Q: The target is nacre protein, with this sequence: MTSHAHIVSWLFVLVIIQLEAWPCDDKSTPYNDDGNGDMAFLDRHRLRCYSRGMARFQLDLRTGEIRYEYFCCELPKNTIQFSFYTAFTFDGYGDVAYLDKQTVNCGNKAVITGFNLQRNLDGTKVRYNVICREFINISYLQCYNDATSWQSDQNGDVQALAKHNVKCASGYFINKFSLQADYNWYQIRYQYRCCKP

The starting binder is this nanobody, numbered sequentially: QVQLQESGGGLVQAGGSLRLSCAASGITISIARMAWYRQTPGKQRERIAIIGIDGGTIYVDSVKGRFTISRDDAKNTMYLQMNSLIPEDTAVYYCNLLRFTEDDILSFWGRGTQVTVSS

Predicted starting complex, target first:
Amino acid sequence: MTSHAHIVSWLFVLVIIQLEAWPCDDKSTPYNDDGNGDMAFLDRHRLRCYSRGMARFQLDLRTGEIRYEYFCCELPKNTIQFSFYTAFTFDGYGDVAYLDKQTVNCGNKAVITGFNLQRNLDGTKVRYNVICREFINISYLQCYNDATSWQSDQNGDVQALAKHNVKCASGYFINKFSLQADYNWYQIRYQYRCCKP
Amino acid sequence: QVQLQESGGGLVQAGGSLRLSCAASGITISIARMAWYRQTPGKQRERIAIIGIDGGTIYVDSVKGRFTISRDDAKNTMYLQMNSLIPEDTAVYYCNLLRFTEDDILSFWGRGTQVTVSS
């Protein structure tokens, strides 16, 4: 006859394993107007991981609308938040390929915890608002570079971003990203850097 | 009351030309981003040409060298000159105007004009 001790032993092991997991939250921005492809309509989307680090983002589509889906994962060490704006750059009259003039970079000791595209008042330029968290007692991060596959820019349509899954390996967080455009072949991809403390 | 009214569409033989116009009322085009879109049945509306407030232009590859977007701010009218037309250019053509404000991007559309290119 199997004893009650065997049942209790298995339950205890499962609880210990679950308590040591590093949880991630799936998050999204609300669906909003896709601007019939105009990139300036990204300015309605704010990604916020707050005290967590961003491990993935991707544009998601439904009929006439866009949103971001993204992952926010617990940071394994203590951090301090900081934020900044990138410089305004020409927006290509809403052509998504012109995001290639923007780089989001949290530097050598931090990871991305939020961002949103902003436009100037007359709609000729864009920039990123960037939120980072810097690890307090770390001299450097362990990082690797990656890229999404080249895909059509869909004639500059913002929906083209939906083909691009910017995702770090387990335990890594996005530290830097920039769209790359090939104007000769009308293709785009993200280049990005993933880091862990 | 903002209105955009397209005109100049119709039936044309391959190799021919058309000039589309988009007359705006109730809004001034000199401070707006304007574009031409086209749509064929069963497909998404495609942006094919854009003109910025500074007069700069961008075209999709399929129309470069054949189509020219322009505007006349004094007449409050945007144009699309379409040359060397091919049957694949058959679509409903739409005028679009974006007005950027501090808090929003306002989008206005014309009702569209049919262009049919016969072989």

A: Every structure and binding change described here is a computational prediction, not an observation.

Q: Does Phe100Tyr/Ile105Leu in the binder's CDR3 raise binding? Phe100 rests against target Arg119, Asp122 and Gly123. Ile105 contacts target Ala40, Phe41 and Arg119, and its backbone hydrogen-bonds to Arg44.

A: It doesn't; it sharply lowers predicted binding. No reliable bound arrangement emerges. The added hydroxyl or the shifted branch might spoil a close fit, but their effects can't be separated.

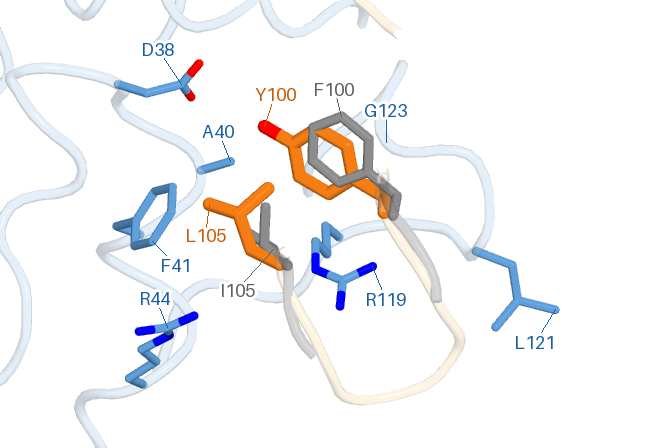
Phe100Tyr/Ile105Leu overlaid on the earlier pose, with old side chains gray, new ones orange, and target residues, including Phe41 and Arg119, blue. Only one of the repeated predictions is pictured each time, with dashes for its possible hydrogen bonds; the text counts only contacts that most of the models share.

Q: Would Phe100Val alone, replacing that ring beside target Arg119, give the target a stronger partner?

A: No, a much weaker one is predicted. The binder's placement is uncertain, and valine is probably too short to cover the surface the ring does.

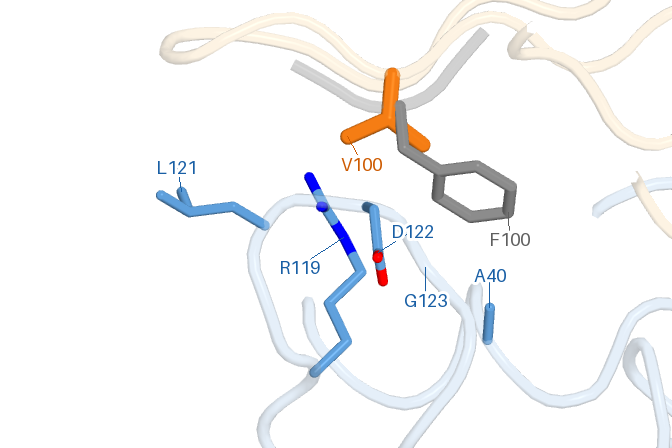
Phe100Val overlaid on the earlier pose, near target Arg119, Asp122 and Gly123.

Q: What would you anticipate from Ile53Ala/Asp103Gln? Ile53 in CDR2 only grazes target Asp122, as Asp103 in CDR3 does target Arg119.

A: An improvement in predicted binding, so this mutant becomes the working design. Ala53 has no consistent target contact, and Gln103 still only brushes Arg119. The contacts don't explain the gain, and neither substitution can be credited alone.

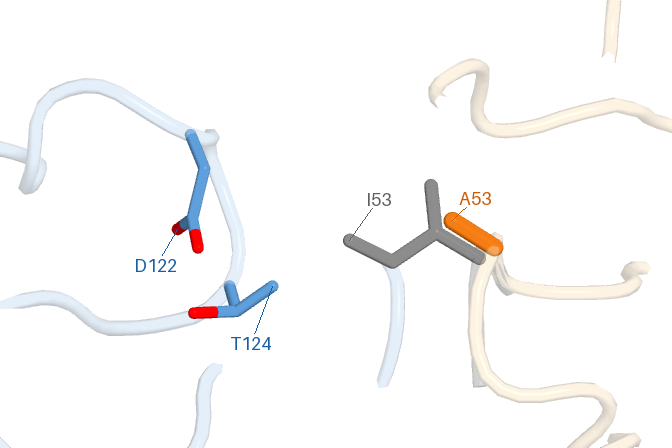
Ile53Ala with target Asp122 and Thr124.

Q: Is binding preserved with Arg33Ser? This CDR1 arginine forms salt bridges with target Asp38 and Asp91, lies against Tyr93, and hydrogen-bonds to the backbones of Tyr93 and Gly123.

A: No, predicted binding is greatly reduced, and the complex can't be modelled with confidence. Serine presumably lacks both the charge and the reach to join two aspartates.

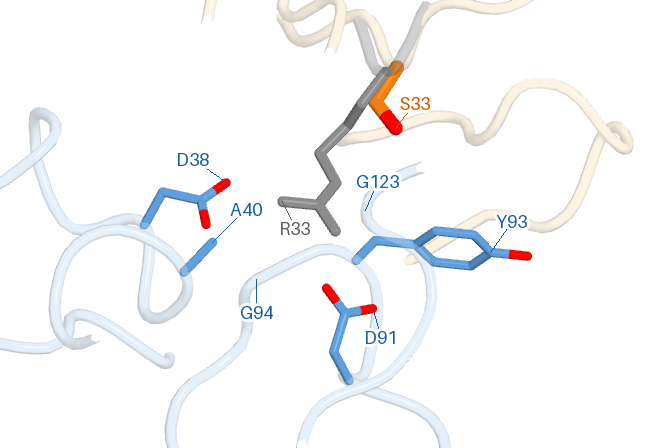
Arg33Ser overlaid on the earlier pose, near target Asp38, Asp91 and Tyr93.

Q: Say whether Thr57Ile/Phe100Thr raises binding. Thr57 in CDR2 skims target Tyr93, while Phe100 covers target Arg119, Asp122 and Gly123.

A: It doesn't; computed binding falls steeply, with no dependable pose. Given the valine mutant, losing the ring is the likelier cause, though Thr57Ile could contribute.

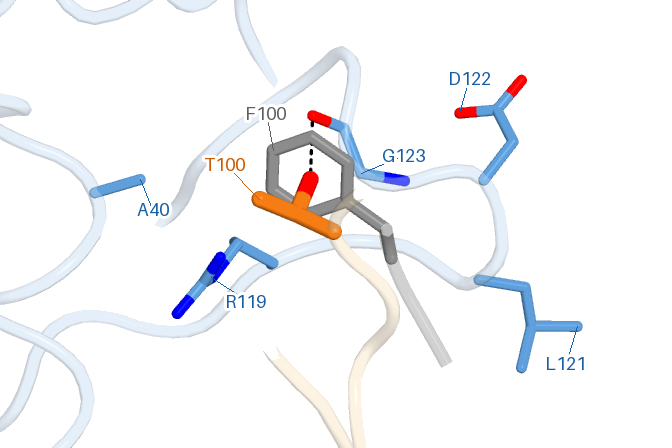
Phe100Thr with target Arg119, Asp122 and Gly123.

Q: Could you check whether Phe100Thr by itself, at that same patch, makes a stronger partner than the working design?

A: No, the prediction is a far weaker one, again without a settled pose. This substitution is therefore damaging on its own. Threonine and valine are both small and branched, suggesting that the patch needs phenylalanine's broad, flat surface.

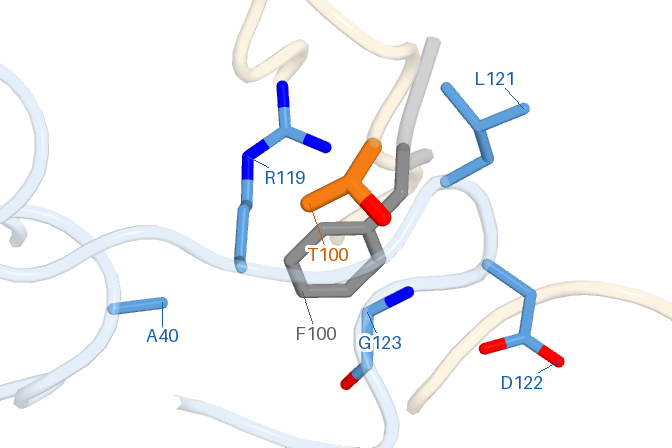
Phe100Thr overlaid on the earlier pose, near target Arg119, Leu121 and Asp122.

Q: What would you expect from Arg33Asn/Gln103Asn? Arg33 bridges target Asp38 and Asp91, and Gln103 lightly touches target Arg119.

A: A large decline in modelled binding. The new contacts can't be assigned reliably. Asparagine, like serine, is short and neutral, so lost salt bridges at position 33 are the likely cause, although Gln103Asn isn't isolated.

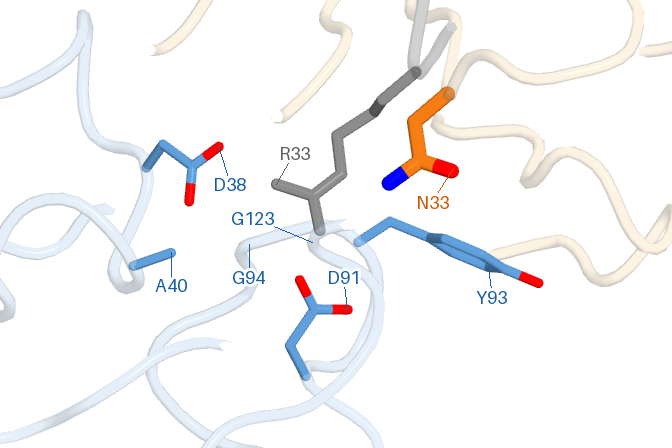
Arg33Asn with target Asp38, Asp91 and Tyr93.

Q: Is binding preserved with Arg33Lys, which keeps a positive charge at the position facing those two aspartates?

A: No, it's predicted to drop heavily, and the binder has no clear placement. Charge alone seems insufficient. Arginine's flat guanidinium group can donate hydrogen bonds in several directions while lying against a ring, which lysine's single amino group probably can't reproduce here.

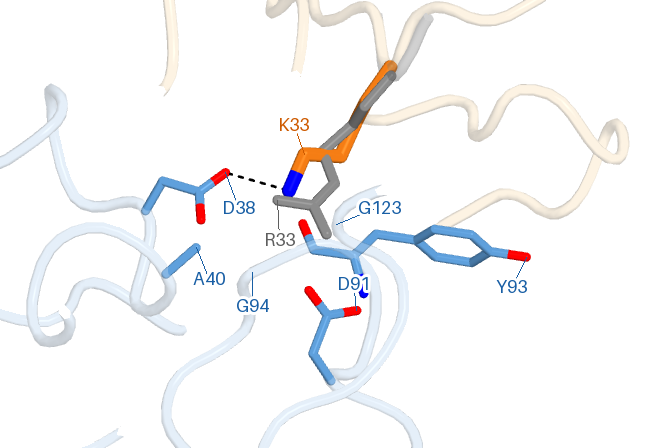
Arg33Lys with target Asp38, Asp91 and Gly123.

Q: Does Ile58Arg raise binding? Ile58, in CDR2, sits against target Gly92, Tyr93 and Tyr98.

A: It does in the prediction, and it joins the working design. Arg58 keeps contact with both tyrosines, hydrogen-bonds to Tyr98 and forms a salt bridge with target Asp95. The Gly92 contact goes, as does binder Arg33's hydrogen bond to the Tyr93 backbone. Arginine likely suits this spot because its long chain preserves packing while its tip reaches a negative charge.

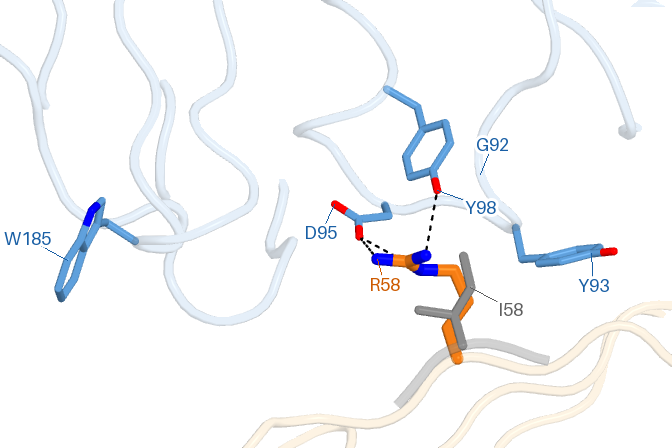
Ile58Arg with target Tyr93, Asp95 and Tyr98.

Q: Does Gly52Ser/Ile105Thr give the target a stronger partner? Gly52 in CDR2 hardly meets target Tyr93, while Ile105 nestles against target Ala40, Phe41 and Arg119.

A: No, a much weaker one, as computed, with no trustworthy pose. Threonine may be too small and polar for the Ala40 and Phe41 surface, or serine may crowd a place that had no side chain. Either or both could be responsible.

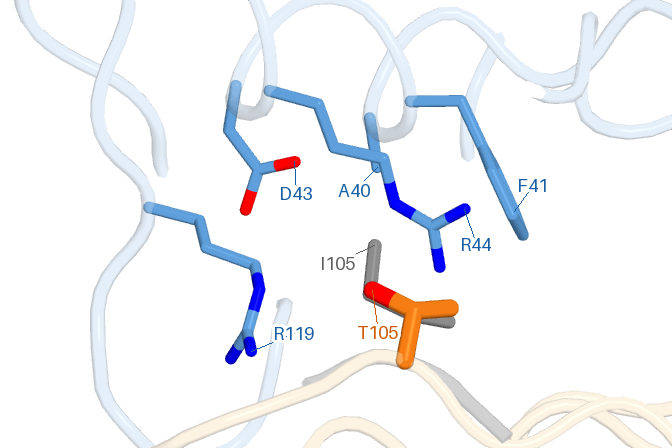
Ile105Thr overlaid on the earlier pose, near target Ala40, Phe41 and Arg119.

Q: What would you anticipate from Gly52Ile alone, at that same glancing contact with target Tyr93?

A: A steep decline in predicted binding. Ile52 presses against target Tyr93 and Thr124, binder Ala53 meets target Asp122, and binder Arg58 hydrogen-bonds to the target's Gly92 backbone. However, binder Arg33 loses its packing with Tyr93, and binder Tyr37 and Arg47 lose hydrogen bonds to the backbones of target Asn36 and Gly156, respectively. The added bulk seems to disturb more valuable interactions than it creates.

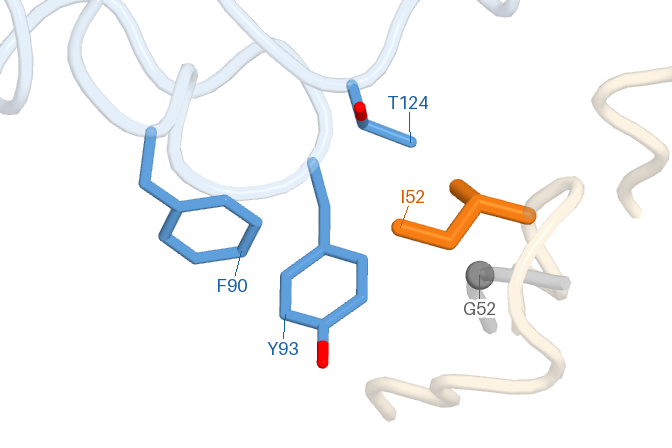
Gly52Ile with target Phe90, Tyr93 and Thr124.

Q: Is binding preserved with Ile50Val? In the working design, this CDR2 isoleucine makes only marginal contact with target Tyr93.

A: Preserved and improved, by prediction, so Val50 is carried forward. It settles against Tyr93, although binder Arg47 loses its hydrogen bond to the target's Gly156 backbone. Trimming one carbon may let the tyrosine fit more closely while keeping the surface hydrophobic.

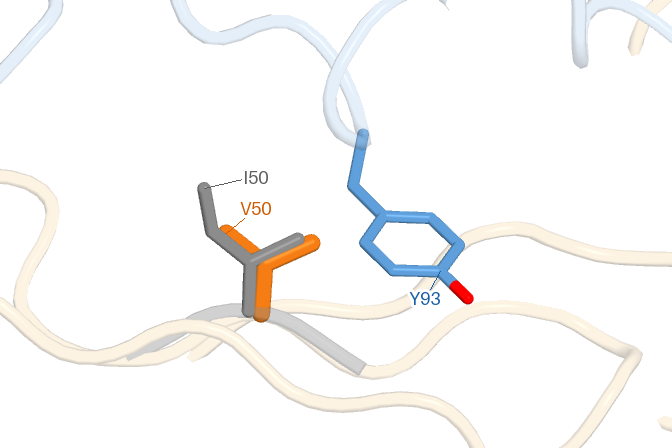
Ile50Val with target Tyr93.

Q: Say whether Gly52Thr/Glu102Gly raises binding. Gly52 is just within reach of target Tyr93, and Glu102 in CDR3 leans on target Leu121.

A: It doesn't; modelled binding is far lower, and the bound geometry is uncertain. Crowding at position 52 would fit the serine and isoleucine mutants. Gly102 could also give up the Leu121 contact and loosen the loop, so the cause stays unresolved.

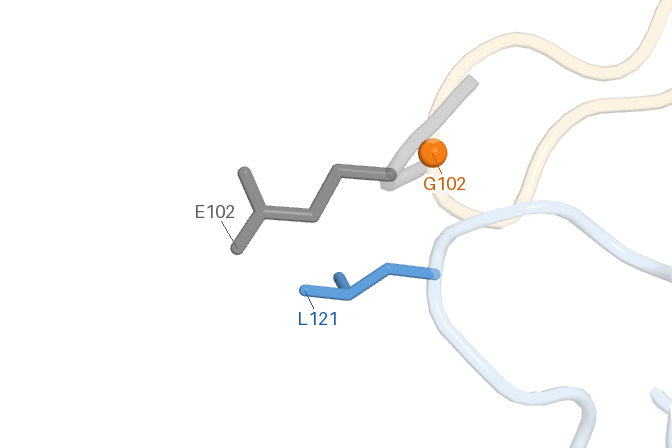
Glu102Gly with target Leu121.

Q: Would Thr57Ser, at the residue skimming target Tyr93, make a stronger partner?

A: No, an equivalent one is predicted, and the working design keeps Thr57. Serine touches Tyr93 just as lightly. Binder Arg47 shifts its hydrogen bond from the backbone of target Gly94 to that of Tyr93, and binder Arg58 gains contact with target Gly92. The threonine methyl apparently matters little.

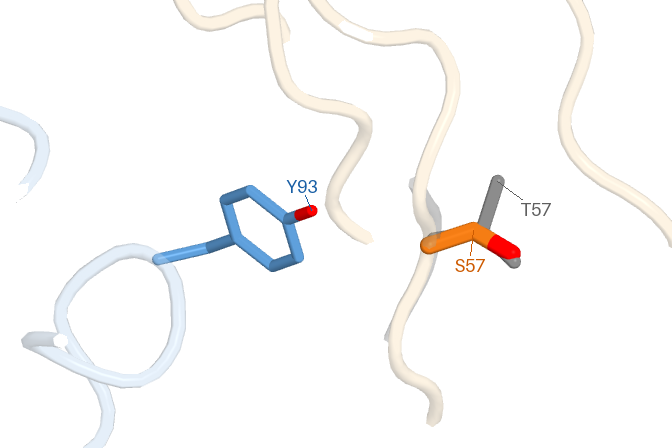
Thr57Ser with target Tyr93.

Q: What would you expect from Asp54His? Asp54, in CDR2, both hydrogen-bonds to target Tyr93 and rests against it.

A: A large decline in computed binding. His54 loses both interactions and merely brushes target Asp122. The compact carboxylate probably helps hold Tyr93 in a way the bulkier ring can't.

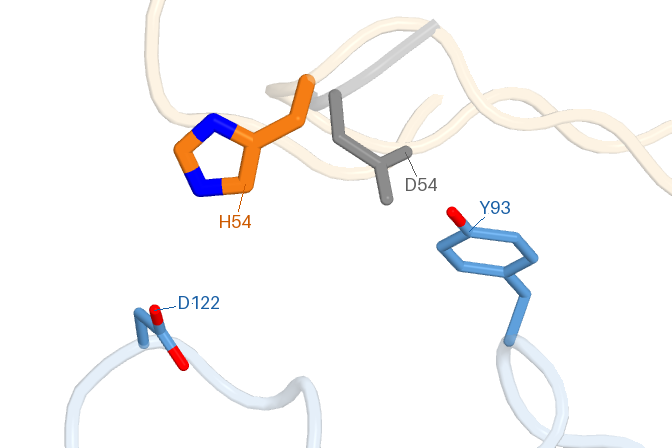
Asp54His with target Tyr93 and Asp122.

Q: Which design is best overall?

A: The one carrying Ile50Val/Ile53Ala/Ile58Arg/Asp103Gln. It is predicted to bind far better than the start, with a confidently modelled interface. Its sequence is: QVQLQESGGGLVQAGGSLRLSCAASGITISIARMAWYRQTPGKQRERIAVIGADGGTRYVDSVKGRFTISRDDAKNTMYLQMNSLIPEDTAVYYCNLLRFTEQDILSFWGRGTQVTVSS

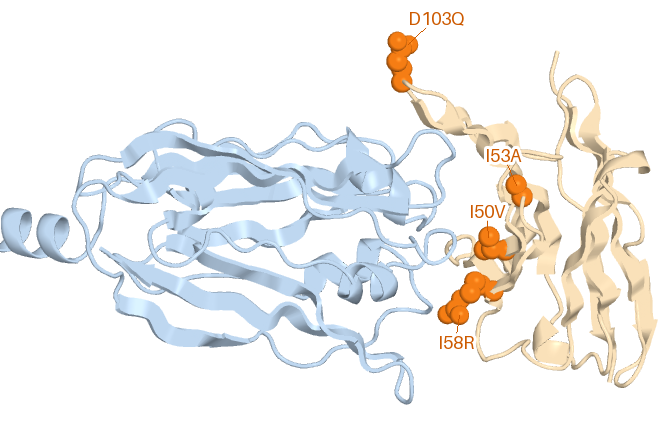
The final complex, with the target pale blue, the binder pale orange, and side chains that differ from the start as orange spheres.

Q: What does this target want from a binder?

A: The predictions favor arginines facing its aspartates: binder Arg33 for target Asp38 and Asp91, and binder Arg58 for target Asp95 and the neighboring tyrosines. Around target Tyr93, they favor a close, uncrowded fit from a small hydrophobic Val50, a bare Gly52 and a hydrogen-bonding Asp54.

In CDR3, they favor the Phe100 ring against target Arg119, Asp122 and Gly123. Hydrophobic Ile105 looks worth keeping, though it only changes alongside other substitutions, and Ala53 and Gln103 are supported only as a pair. The modelled interface also includes salt bridges from binder Arg47 to target Asp38 and from binder Asp104 to target Arg44, neither probed by a substitution.

The predictions argue against replacing binder Arg33, even with lysine, shrinking Phe100, adding bulk at position 52 or putting histidine at 54.